# Editing a minibinder against a DnaJ domain protein

The target was a DnaJ domain protein from Bacteroidaceae.

Target sequence: MRLAKWFRWVFPAKNKTNESINIVNSIAKTKKLHKELILYAHPDKHPNNQELATRLSERINENRFNYSELLKLQDIINKELYIKE

Starting binder sequence: SGYAEWIKEITYLTLEFIDFLLDHYKKDKKNGELSGELAEVYIKNLVDIIKEGIEDIDYIIKLYEEKIKKEKEENQ

All structures described here, and all gains, losses and ties in binding, were computed rather than measured.

## The binder's loop and the salt bridge to target Arg64

The first mutant, carrying glutamate 33 to proline, was predicted to bind less well than the parent sequence, meaning the best design so far. Glu33, in the loop between the binder's two helices, had rested against target Lys16. The mutant could not be placed reliably on the target, so its contacts were unknown. Proline restricts the backbone and may have distorted the loop.

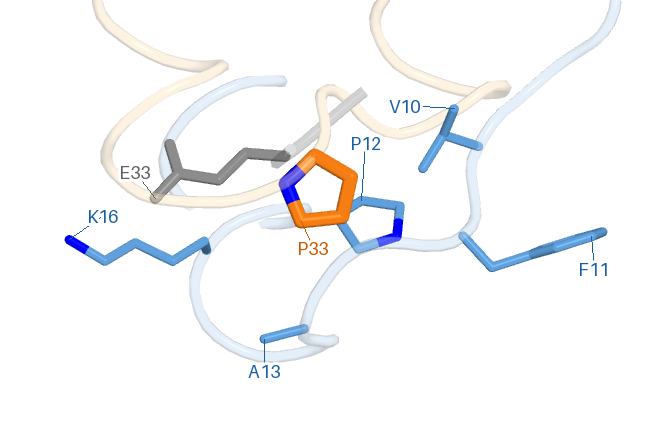
Glutamate 33 to proline, laid onto the parent's pose near target Pro12 and Lys16, with the old side chain gray, the new one orange and target residues blue. Throughout, dashed lines are the polar contacts of just the one model drawn; a bond that most other predictions lack is treated as absent in the text.

When glutamate 16 to tyrosine was introduced, the computed verdict was weaker binding. Glu16, on the binder's first helix, had lain against target Arg64 and formed a salt bridge with it, a pairing of opposite charges. No dependable arrangement emerged for the mutant, but neutral tyrosine cannot form that bridge, a plausible reason for the loss.

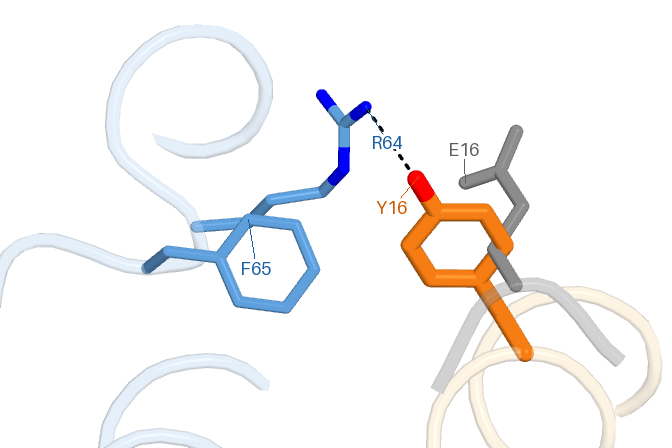
Glutamate 16 to tyrosine, beside target Arg64 and Phe65.

The predicted effect of glutamate 33 to tyrosine was roughly neutral, and the edit was not kept. Whether the ring took over the contact with target Lys16 was unclear, because the binding geometry was uncertain. Set beside the proline result, this suggested that the loop could spare the negative charge more easily than its backbone freedom.

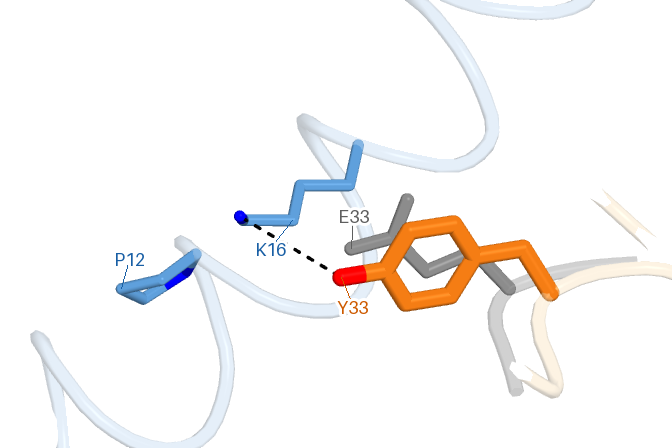
Glutamate 33 to tyrosine, near target Pro12 and Lys16.

Once serine 35 was changed to alanine, the design became a weaker binder in the prediction. This loop serine had only grazed target Thr17, and the mutant gave no trustworthy complex, so contacts did not explain the loss. The starting design remained the parent sequence.

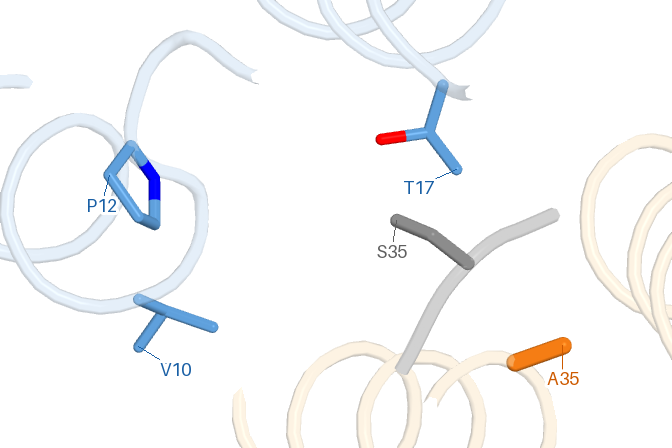
Serine 35 to alanine, with target Val10, Pro12 and Thr17.

## Around target Lys31, Lys32 and Lys35

The mutant combining histidine 24 to lysine with aspartate 56 to phenylalanine was predicted to perform better than the parent sequence. On the first helix, His24 had touched target Ile23 and Ile27, whereas Lys24 lay along target Ile23 and Val24 and hydrogen-bonded to Ser20. On the second helix, Phe56 gave up aspartate's salt bridge to target Lys35 but stayed against that residue and reached the hydrophobic Ile38 and Leu39.

The neighbors adjusted too. Binder Glu55 picked up a salt bridge to target Lys35, binder Thr14 met target Lys31, and binder Glu52 traded its bridge to Lys31 for a hydrogen bond to the backbone of target Lys32. Covering more nonpolar surface may have helped, though neither edit could be credited alone. Both were carried forward.

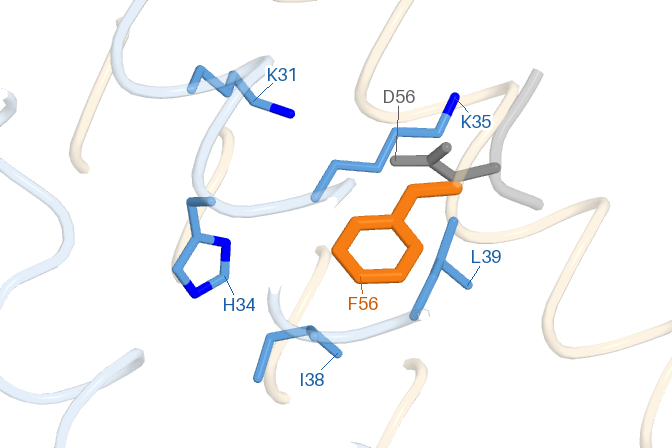
Aspartate 56 to phenylalanine, among target Lys35, Ile38 and Leu39.

Against this new parent sequence, the mutant with serine 35 to alanine and glutamate 52 to methionine lost heavily on predicted affinity. Its position on the target was unresolved. Methionine removed the carboxylate from a residue that had hydrogen-bonded to target Lys32, but the loop alanine had already been unfavorable alone, so the blame could have been shared.

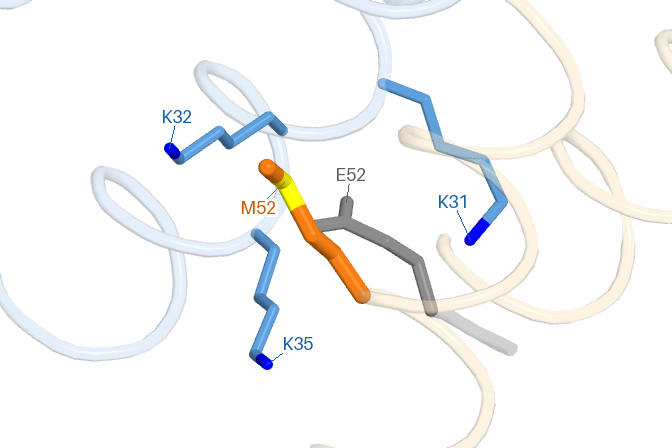
Glutamate 52 to methionine, laid onto the parent's pose beside target Lys31, Lys32 and Lys35.

The binder carrying glutamate 33 to isoleucine and glutamate 52 to aspartate far outperformed the parent sequence in modelled binding. Where Glu33 had only brushed target Lys16, Ile33 settled against Lys16 and Thr17, and its backbone hydrogen-bonded to the latter. Asp52, one carbon shorter than glutamate, lost the hydrogen bond to target Lys32 but sat among Lys31, Lys32 and Lys35, forming salt bridges with Lys31 and Lys35.

Elsewhere, binder Thr14 and Asp28 gained hydrogen bonds to target Lys31 and Ser20, respectively, and binder Ile49 met target Ala28. The shorter acid seemed to place its charge better, although the loop edit may have mattered as much. Both edits entered the parent sequence.

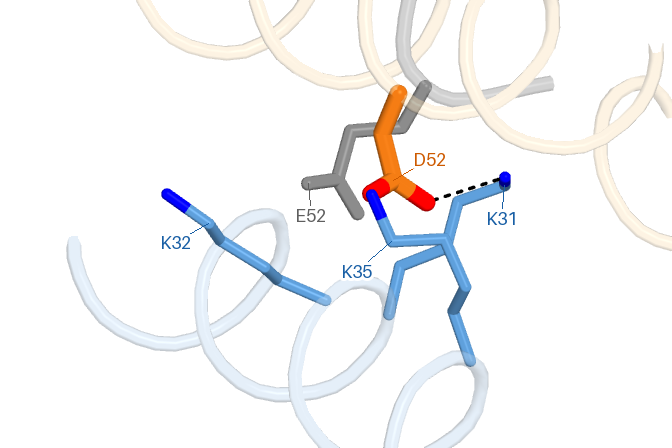
Glutamate 52 to aspartate, with target Lys31, Lys32 and Lys35.

When isoleucine 49 to tyrosine and aspartate 52 to tyrosine were introduced together, the computed verdict was a severe impairment. Ile49, on the second helix, had touched target Ala28 and Lys31; Tyr49 touched Lys31 and Lys35, with a backbone hydrogen bond to the latter. Tyr52 met target Lys32 and hydrogen-bonded to Glu36, but the aspartate's salt bridges were gone. Binder Thr14 also left target Lys31, and binder Phe17 left target Thr30. The new hydrogen bonds apparently could not repay these losses.

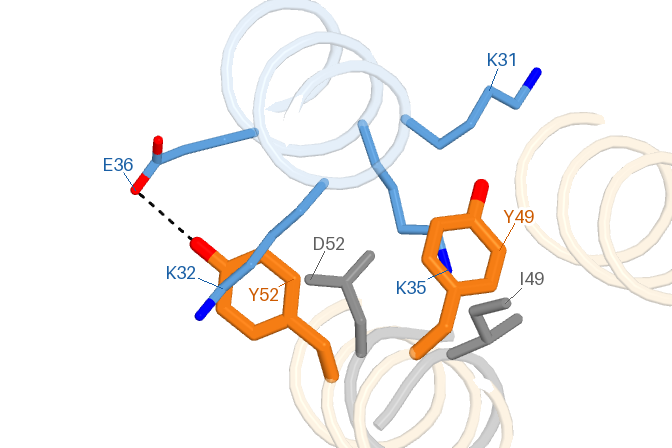
Isoleucine 49 and aspartate 52 to tyrosine, with the old binder laid onto the new pose near target Lys31, Lys32, Lys35 and Glu36.

The effect of threonine 14 to alanine on predicted binding was detrimental. From the first helix, Thr14 had leaned on target Lys31 and hydrogen-bonded to it, while alanine, lacking a hydroxyl, scarcely reached it. Binder Leu21 gained contact with target Ile27, but binder Phe17, Ile49 and Asp52 each lost some packing. The threonine may have held the lysine in a position that suited its neighbors.

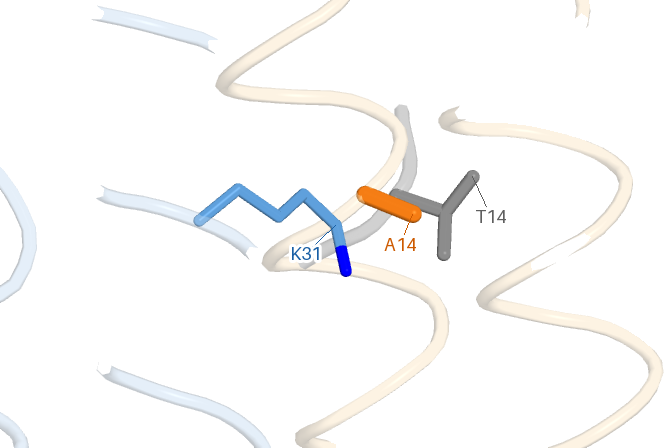
Threonine 14 to alanine, beside target Lys31.

With aspartate 52 to tyrosine as its only edit, the design was expected to become a far weaker binder. No reliable complex was obtained, but a bulky neutral ring could not have kept the salt bridges to target Lys31 and Lys35. This edit was thus enough for a large loss without Tyr49, whose own effect remained unknown. The parent sequence kept Asp52.

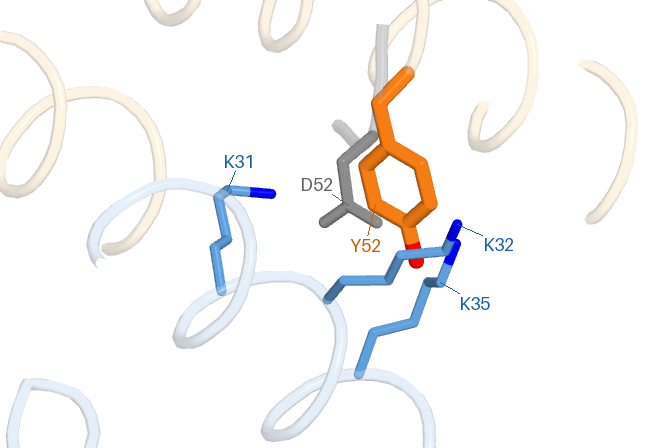
Aspartate 52 to tyrosine, laid onto the parent's pose among target Lys31, Lys32 and Lys35.

## The surface around target Ile27 and Phe65

The phenylalanine 20 to isoleucine mutant performed better than the parent sequence in the prediction. Phe20, on the first helix, had contacted target Ile27 and Phe65, and Ile20 kept only Phe65. The contacts therefore did not explain the gain, though a smaller hydrophobic side chain may have fitted more comfortably. The edit was carried forward.

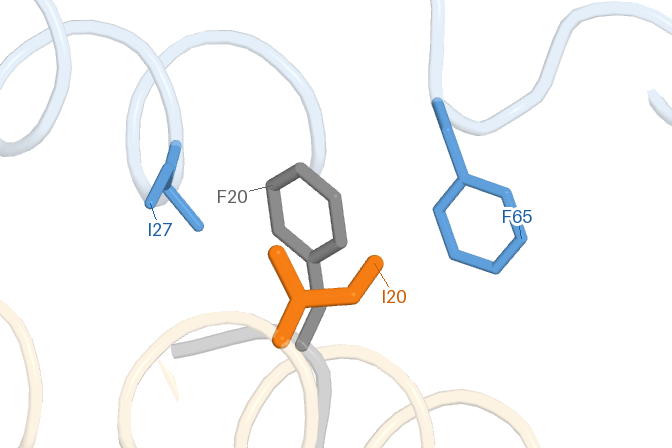
Phenylalanine 20 to isoleucine, with target Ile27 and Phe65.

Against that parent sequence, the mutant with phenylalanine 17 to tyrosine and phenylalanine 56 to methionine lost by a wide margin on computed affinity. Phe17, on the first helix, had nestled among target Ile27, Thr30, Lys31 and Phe65. Tyr17 left Ile27 and Thr30 and hydrogen-bonded to the backbone of target Arg64. Among other shifts, binder Thr14 lost target Lys31 and binder Leu13 lost Arg64, while binder Asp52 gained a salt bridge to target Lys32. Met56 kept the same partners as Phe56, so suspicion fell on the added hydroxyl at position 17, without proof.

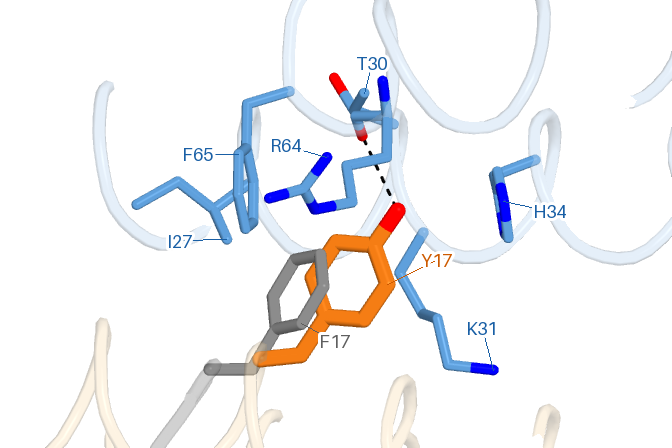
Phenylalanine 17 to tyrosine, among target Ile27, Thr30, Lys31, Arg64 and Phe65.

The binder carrying isoleucine 20 to threonine and aspartate 52 to leucine fell far short of the parent sequence in predicted binding. Its contacts could not be assigned with confidence. One edit put a polar group where the binder had met the ring of target Phe65, and the other put a hydrocarbon where it had paired with target lysines. Either mismatch could have contributed.

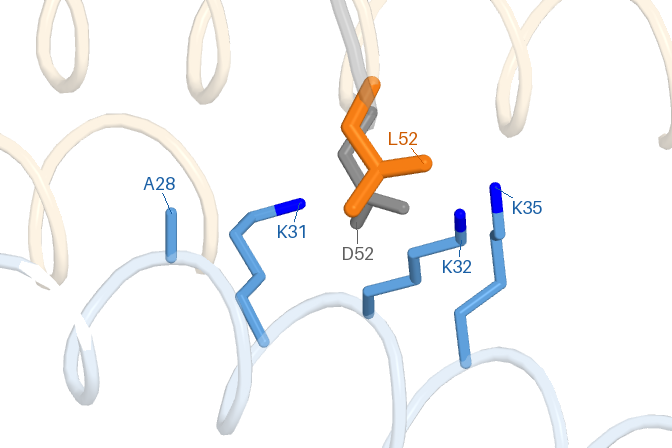
Aspartate 52 to leucine, laid onto the parent's pose near target Ala28, Lys31, Lys32 and Lys35.

When phenylalanine 17 to methionine was introduced, the modelled result was much weaker binding. Met17 retained target Lys31 and Phe65 but not Ile27 or Thr30. Although binder Leu21 reached Ile27, binder Thr14 lost its hold on Lys31, and binder Lys24 lost its packing against target Ser20. Hydrophobicity alone seemed insufficient, since a flexible chain does not fill space as a broad, flat ring does.

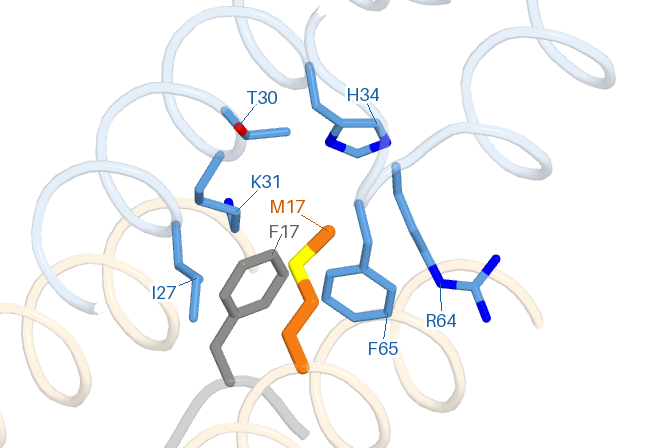
Phenylalanine 17 to methionine, among target Ile27, Thr30, Lys31 and Phe65.

The computed effect of leucine 21 to tyrosine was strongly detrimental. Leu21, on the first helix, had only skimmed target Val24 and Ile27, and the mutant had no well-defined placement. The cause was therefore uncertain, but light contact need not mean spare room, and the ring may have crowded the interface. The parent sequence stood unchanged.

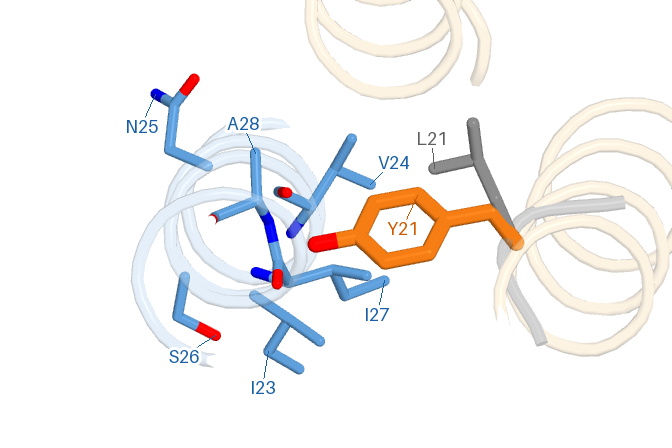
Leucine 21 to tyrosine, laid onto the parent's pose near target Val24, Ile27 and Ala28.

## Along the target helix from Leu39 to Ser20

Once tyrosine 59 was changed to serine, the design was predicted to be a tighter binder. Ser59, on the second helix, touched target Leu39 as the tyrosine had. The differences lay elsewhere: binder Tyr3 came against target His42 and Asp44 and hydrogen-bonded to Asp44, while binder Asp52 lost its packing against target Lys32. Removing the ring may have let this end of the binder settle closer. The edit joined the parent sequence.

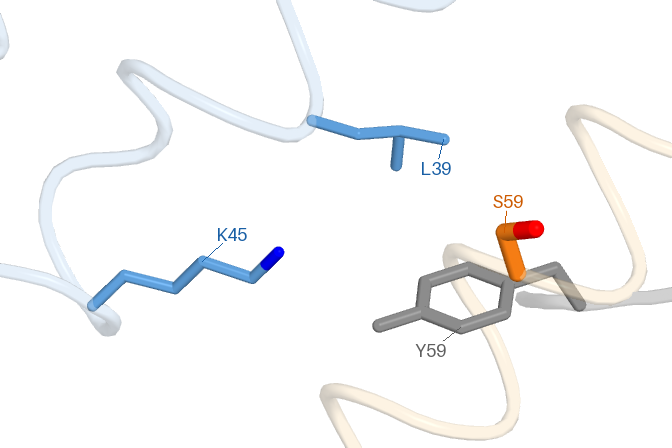
Tyrosine 59 to serine, with target Leu39 and Lys45.

Against the updated parent sequence, the mutant with phenylalanine 17 to valine and aspartate 28 to histidine lost badly on predicted affinity. Like tyrosine and methionine before it, Val17 missed target Ile27 and Thr30. His28, on the first helix, preserved the hydrogen bond to target Ser20, but binder Lys24 lost target Ser20 and Val24. Extra packing by binder Leu13 and Leu21 evidently did not compensate. Losing the ring was a likely cause, though histidine may also have displaced Lys24. Neither edit was kept.

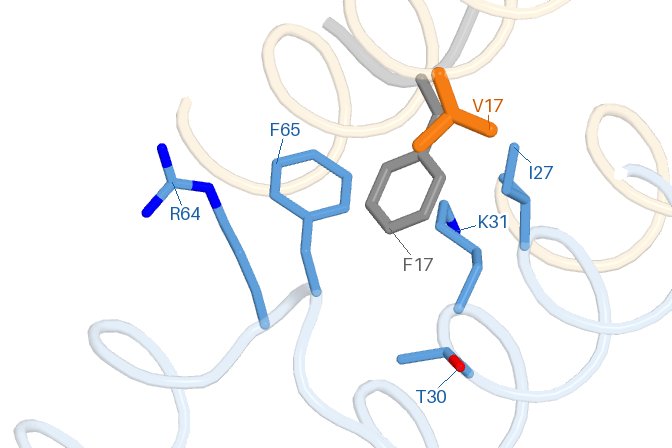
Phenylalanine 17 to valine, among target Ile27, Thr30, Lys31 and Phe65.

## The whole interface

The best design overall was: SGYAEWIKEITYLTLEFIDILLDKYKKDKKNGILSGELAEVYIKNLVDIIKDGIEFIDSIIKLYEEKIKKEKEENQ

It carried Ile20, Lys24, Ile33, Asp52, Phe56 and Ser59, and was predicted to bind far better than the starting design, with a confidently modelled interface.

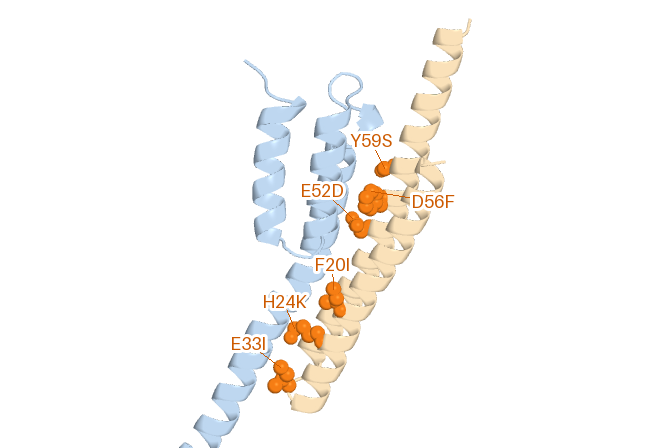
The final complex, with the target pale blue, the binder pale orange and the side chains that differ from the start as orange spheres.

The predictions favored a binder that covered the target's nonpolar surface and paired with the neighboring charges. On the first helix, this meant phenylalanine at 17 against target Ile27, Thr30, Lys31 and Phe65, and a smaller hydrophobic residue at 20, where isoleucine touched both Ile27 and Phe65 in the final model. It also meant a hydrogen-bonding threonine at 14 for target Lys31 and an acid at 16 for target Arg64.

On the second helix, they favored a short acid at 52 between target Lys31 and Lys35, and a small residue at 59. Binder Phe56 over target Ile38 and Leu39, Lys24 near target Ser20, and Ile33 against target Lys16 also belonged to the preferred design, although each, like Asp52, arrived in a paired edit.

The predictions argued against replacing binder Phe17, even with another hydrophobic residue, against neutral replacements for the acids at 16 and 52, and against tyrosine at 21, proline at 33, or alanine at 14 or 35.